# Editing a nanobody against a Kablunavirus terminase small subunit

A methionine stands out on one helix of this binding site, offering a flexible, nonpolar side chain between an acidic stretch and an arginine. It belongs to the target, the terminase small subunit from Kablunavirus, and the sequence used here may be just one domain of that protein. All structures and binding effects below are predicted by computation, and none is measured.

Target sequence: MNENEIVVNQAVQTVLEILATAGLTQVIMDVEDMKLLVSMLKGRSATLNSSGRNSLREDELISRLTHQINRLEGRRS

Starting nanobody: QLQLVESGGGLVQAGGSMRLSCAASRNIRRYLMGWHRQAPGKQRELVAKILLRGTAYADSVKGRFTISRDNTKNTVYLQMNSLKVEDTAVYYCAAVDVTTGALYWGQGTQVTVSS

Residues are numbered sequentially along each chain, without an antibody numbering scheme. The methionine is target Met40, and the nanobody meets the mostly helical site with its three binding loops (CDR1, CDR2 and CDR3) and some framework residues. Each nanobody mutant is made from, and compared with, the parent sequence, meaning the best design so far.

## K49T, L52Y and R53E

In CDR2, Lys49 hydrogen-bonds to target Thr14 and the Gln10 backbone, Leu52 rests on target Asp33 and Leu37, and Arg53 hydrogen-bonds to the target Ile28 backbone. The mutant is predicted to bind worse, and the parent sequence stays. No reliable pose emerges. Lost hydrogen bonds or a negative charge near the target's aspartates could be responsible.

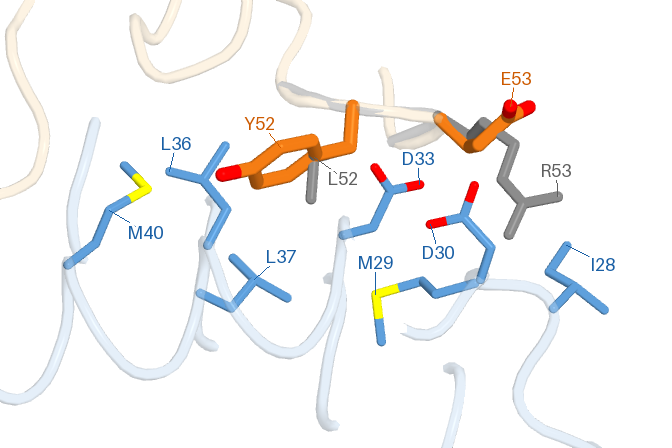
L52Y and R53E overlaid on the parent pose near target Ile28, Asp33 and Leu37, with old side chains gray, new ones orange and target residues blue. Throughout, dashed lines are the polar contacts of just the one model drawn; the description keeps to bonds found in a majority of the models.

## L32V and V98Y

Leu32 in CDR1 touches target Ala11 and Thr14, while Val98 in CDR3 reaches only target Met40. Together the edits are expected to help, and both are carried forward. Val32 keeps the same partners, whereas Tyr98 spans target Val12, Val15, Met40, Leu41 and Arg44. The ring plausibly fills space between the helices, although this pair alone cannot assign the credit.

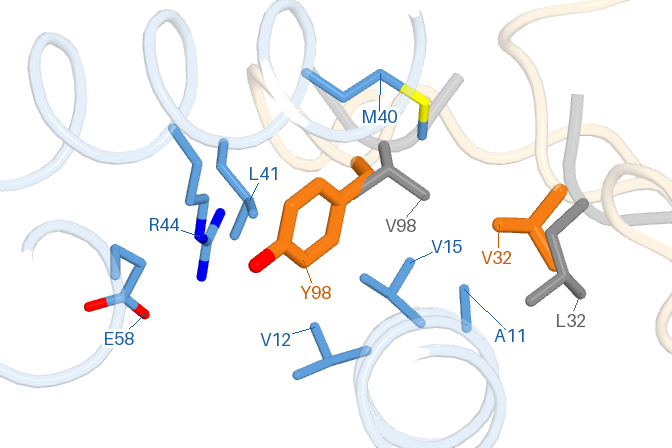
V98Y and L32V among target Ala11, Val12, Val15, Met40, Leu41 and Arg44.

## L52V and R53Y

Leu52 lies against target Asp33 and Leu37, and Arg53 now forms salt bridges with target Asp30 and Asp33. This combination is predicted to be strongly deleterious and is dropped. The mutant cannot be placed with confidence, but tyrosine cannot replace arginine's charge pairing, and valine may be too short for the patch leucine covers.

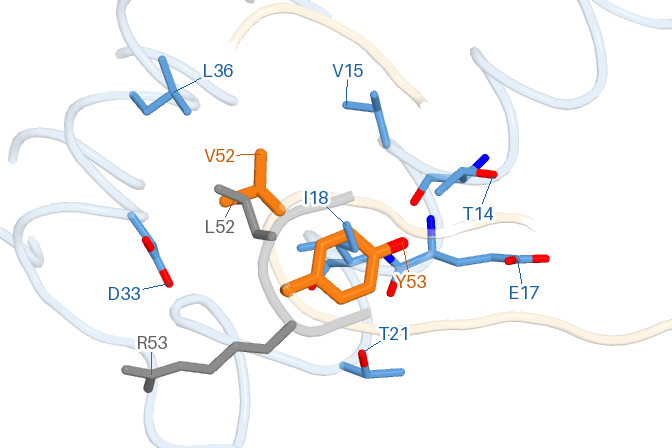
R53Y and L52V overlaid on the parent pose, with target Ile18, Asp33 and Leu36.

## G101L

Gly101 in CDR3 only grazes target Val8 and Arg44. With leucine there, the nanobody is predicted to bind better, so the edit joins the parent sequence. Leu101 packs against both target residues, probably burying nonpolar surface that glycine leaves open. Even a charged arginine offers a hydrocarbon stem for such packing. The binder's Trp105 also gains a hydrogen bond to target Asn4.

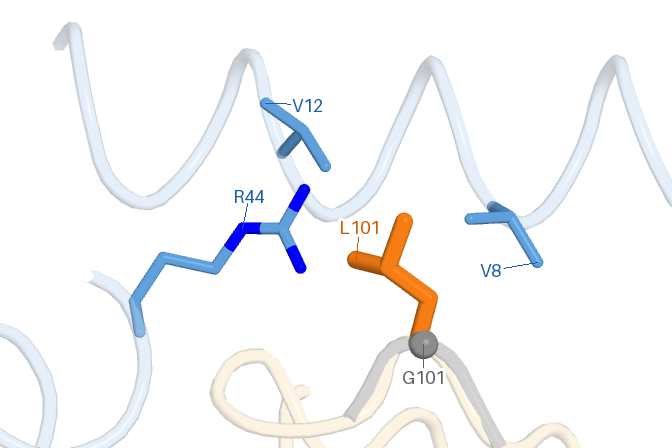
G101L beside target Val8, Val12 and Arg44.

## R29Q and R53Y

Arg29 in CDR1 pairs with target Asp33, hydrogen-bonds to the target Glu32 backbone and touches target Leu36. Arg53 engages target Asp30, Asp33 and the Ile28 backbone. Replacing both is expected to hurt badly, and neither edit is kept. There is no dependable pose to inspect, though removing two positive charges from beside an acidic patch is a plausible cause.

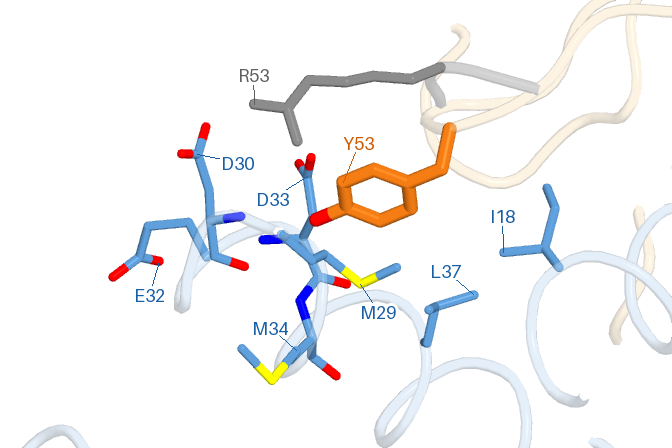
R53Y overlaid on the parent pose near target Asp30, Glu32 and Asp33.

## V32Y and Y98I

Val32 sits on target Ala11 and Thr14, and Tyr98 bridges target Val12 and Val15 to Met40, Leu41 and Arg44. The mutant is predicted to bind far worse and is set aside. Tyr32 adds target Gln10 to its contacts, but Ile98 touches only target Leu36. Lost packing at one position, extra bulk at the other, or both could explain this.

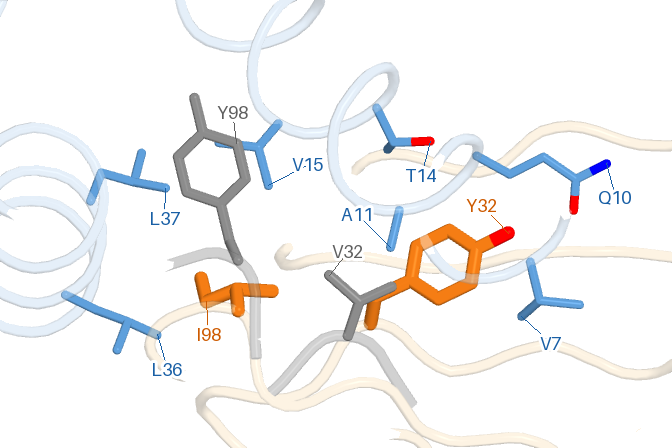
Y98I and V32Y with target Gln10, Ala11, Thr14 and Leu36.

## R29Y and L52E

Both old side chains meet target Asp33: Arg29 through a salt bridge, and Leu52 through packing that extends to target Leu37. A strongly deleterious effect is predicted, leaving the parent sequence unchanged. The binding geometry is unresolved. Losing a positive charge while placing glutamate beside an aspartate may turn attraction into repulsion.

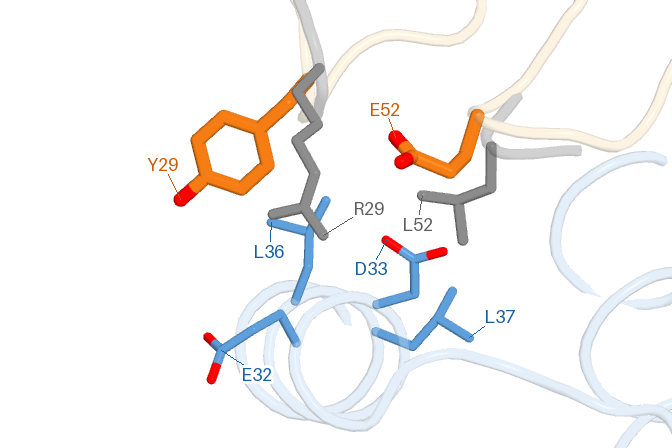
R29Y and L52E overlaid on the parent pose by target Glu32, Asp33, Leu36 and Leu37.

## R29T, L52F and G54A

Arg29 contacts target Glu32, Asp33 and Leu36, Leu52 covers target Asp33 and Leu37, and Gly54 in CDR2 hardly reaches target Ile18. The set is predicted to be beneficial, and all three edits are adopted.

Thr29 retains only target Leu36. Phe52 adds target Met29, Ala54 meets target Ile18 and Ile28, and the binder's Arg53 forms a backbone-to-backbone hydrogen bond with that Ile28. Closer CDR2 packing may outweigh the lost salt bridge, but the edits need not all be helpful individually.

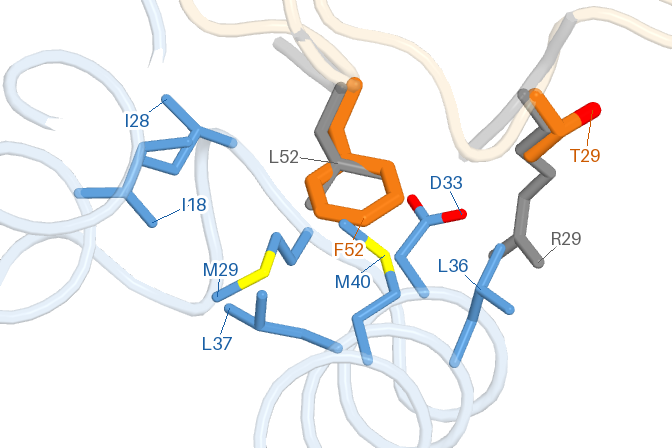
L52F and R29T near target Met29, Asp33, Leu36 and Leu37.

## K49M

Lys49 donates hydrogen bonds to target Thr14 and the Gln10 backbone. This single edit is expected to hurt greatly and is rejected. Met49 lies against target Ala11 and Thr14 but makes neither bond. Because methionine has similar reach without the amino group, lysine's charged, hydrogen-bonding tip is probably what matters.

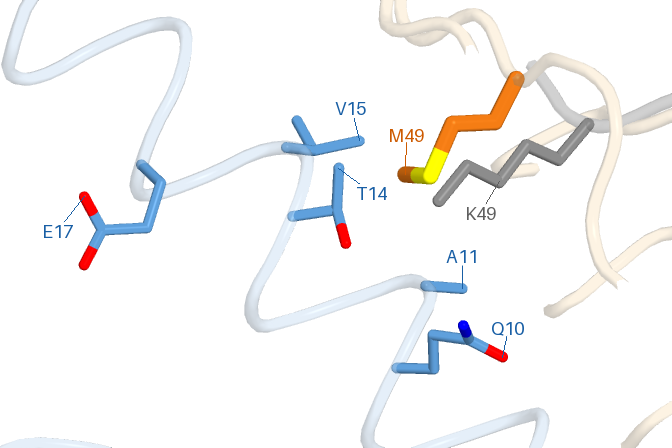
K49M facing target Gln10, Ala11 and Thr14.

## Y98V

Tyr98, which contacts target Val12, Val15, Met40, Leu41 and Arg44, returns to the starting valine. The mutant is predicted to bind much worse, so tyrosine stays. Val98 merely brushes target Val15 and Met40. With the position now isolated, there is good reason to infer that the large ring supports the interface by bridging the helices.

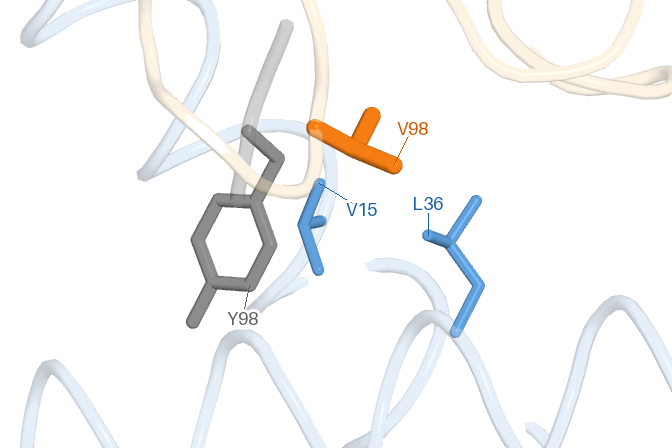
Y98V with the parent nanobody overlaid on the new pose, near target Val15 and Leu36.

## L51R and R53H

Leu51 in CDR2 rests on target Thr14 and Ile18, while Arg53 holds target Ile28 by packing and a backbone hydrogen bond. These edits are predicted to be highly deleterious and are discarded. No trustworthy pose is available. Burying a charge at position 51 is likely costly, and histidine may fit position 53 less well than arginine.

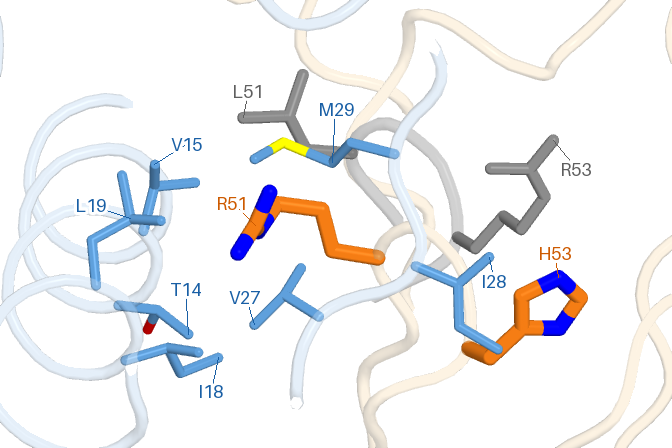
L51R and R53H with target Thr14, Ile18, Val27 and Ile28.

## V32Y

Val32, against target Ala11 and Thr14, now changes on its own. Tyrosine is expected to hurt substantially, and the parent sequence keeps valine. The ring finds the same partners, while the binder's Thr29 loses target Leu36 and its Arg30 loses target Met40. This suggests that bulk against the helix displaces the rest of CDR1.

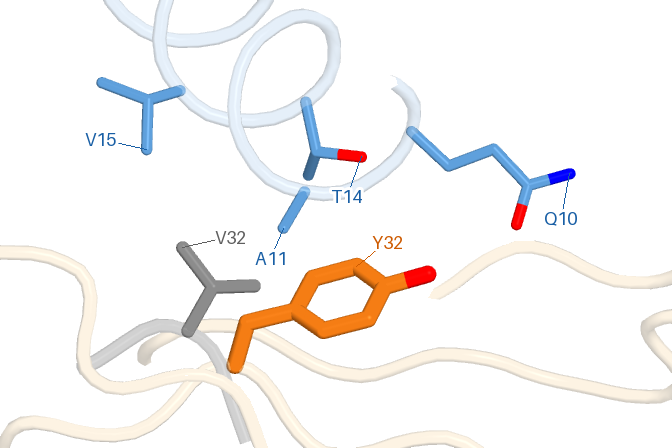
V32Y against target Gln10, Ala11, Thr14 and Val15.

## T29M and R30L

In CDR1, Thr29 touches target Leu36, and Arg30 touches target Leu36 and Met40. Far worse binding is predicted, and the pair is not retained. Both new side chains keep those partners, but the binder's Arg53 and Ala54 lose their hold on target Ile28. That disturbance, or the loss of positive charge, may outweigh the added hydrophobicity.

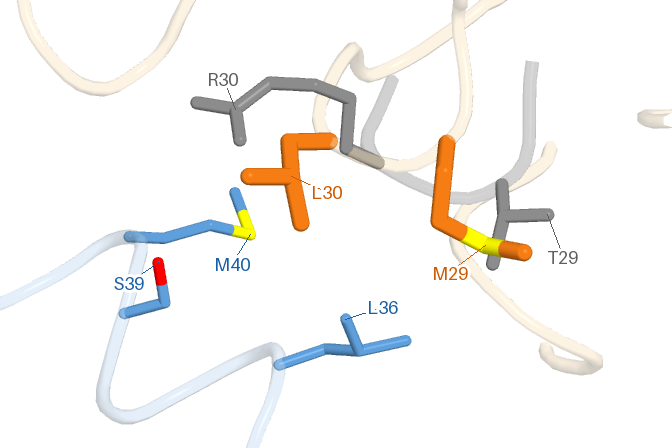
R30L and T29M beside target Leu36, Ser39 and Met40.

## T29R and T99S

Thr29 contacts only target Leu36. Thr99 in CDR3 lies on target Gly43 and hydrogen-bonds with target Arg44 and the Met40 backbone. The mutant is predicted to bind better and becomes the parent sequence.

The restored Arg29 forms salt bridges with target Asp30 and Asp33 and packs against target Glu32 and Leu36. Ser99 keeps threonine's contacts, and its backbone adds a hydrogen bond to target Thr47. Renewed charge pairing and a better-seated CDR3 are both plausible contributors.

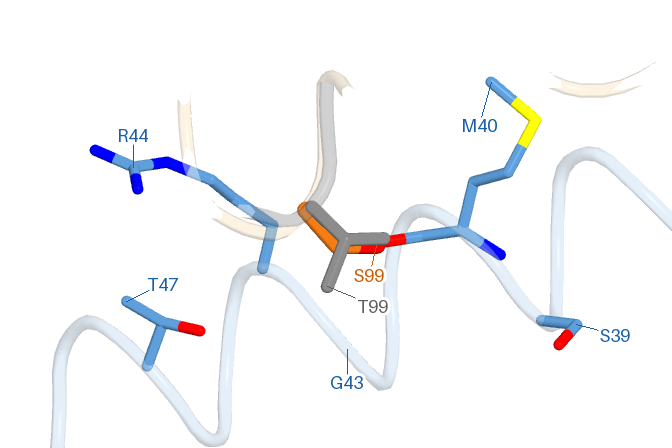
T99S near target Met40, Gly43, Arg44 and Thr47.

## F52V and L101Y

Phe52 covers target Met29, Asp33 and Leu37, and Leu101 sits against target Val8 and Arg44. The edits are expected to hurt severely and go no further. The pose shifts: Val52 misses target Met29, and Tyr101 leaves target Arg44 to contact target Asn4, Glu5 and Val8. Too little volume at one position or too much at the other could unseat the nanobody.

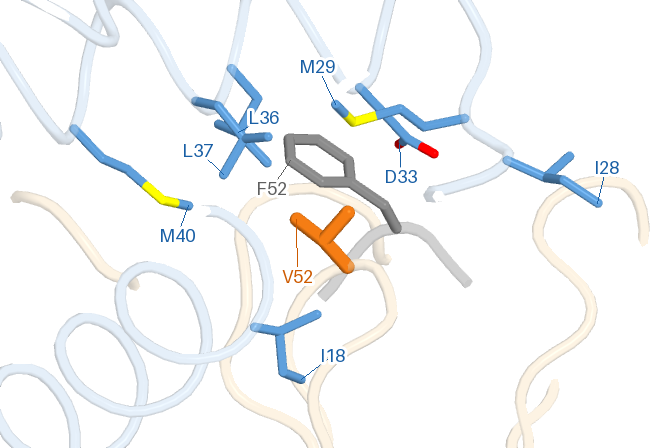
F52V with target Met29, Asp33 and Leu37.

## L103T

Leu103 in CDR3 lies across target Asn4, Val7 and Val8. Threonine is predicted to be deleterious, so leucine remains. Thr103 keeps the first two partners but loses target Val8. A shorter, more polar side chain probably covers these valines less effectively.

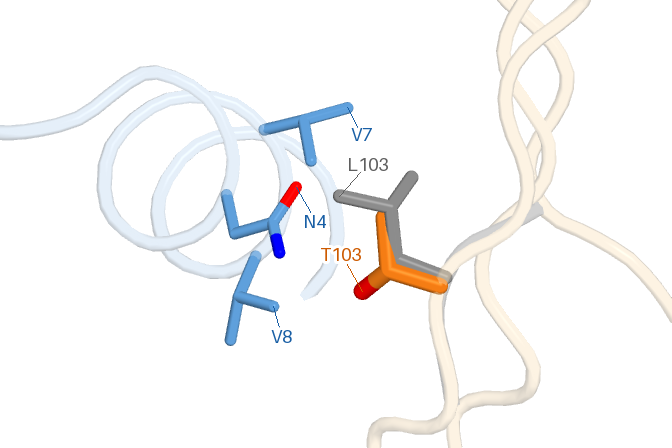
L103T next to target Asn4, Val7 and Val8.

## R30A

Arg30 leans on target Leu36 and Met40. The alanine mutant is predicted to bind worse and is not carried forward. Ala30 touches the same residues, so the contacts do not explain the result. Arginine's charge may contribute at longer range, which would also fit the earlier mutant containing R30L.

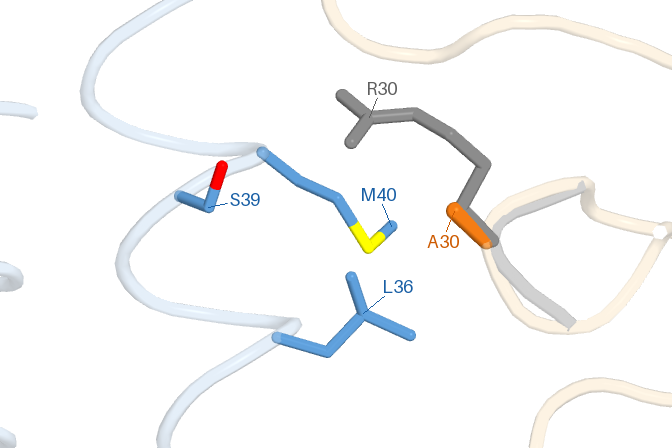
R30A beside target Leu36, Ser39 and Met40.

## The resulting design

The best design carries L32V, L52F, G54A, V98Y, T99S and G101L, with position 29 back at its original arginine. It is predicted to bind far better than the starting nanobody, and its interface is modelled with confidence.

Final sequence: QLQLVESGGGLVQAGGSMRLSCAASRNIRRYVMGWHRQAPGKQRELVAKILFRATAYADSVKGRFTISRDNTKNTVYLQMNSLKVEDTAVYYCAAVDYSTLALYWGQGTQVTVSS

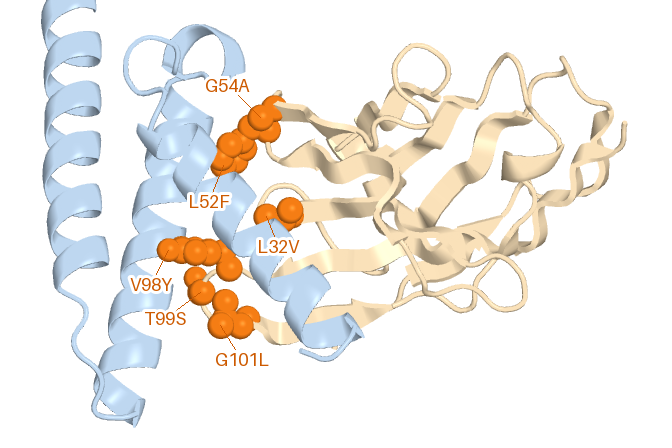
The whole final complex, with the target pale blue, the nanobody pale orange and side chains that differ from the start as orange spheres.

## What this target wants from a binder

In CDR3, the predictions favor broad nonpolar coverage of the helices. Tyr98 reaches from target Val12 and Val15 to Met40, Leu41 and Arg44, and leucines at binder positions 101 and 103 cover target Val8 and its neighbours. Single edits support all three choices.

In CDR2, they favor Lys49 for its hydrogen bonds to target Gln10 and Thr14. Leu51, Phe52 and Ala54 provide nonpolar packing around target Ile18, Ile28, Met29 and Leu37, and Arg53 hydrogen-bonds to the target backbone. These four, like Ser99 in CDR3, are supported only by combined edits.

In CDR1, the favored pattern is a modest aliphatic side chain at position 32, arginine at 30 and, less certainly, arginine at 29 facing target Asp30 and Asp33.

The predictions argue against tyrosine at binder position 32, smaller side chains at 98 or 103, and a nonpolar replacement for Lys49. Combined edits also caution against placing charge at 51 or 52 and against replacing Arg53, since every mutant that does so is predicted to bind worse.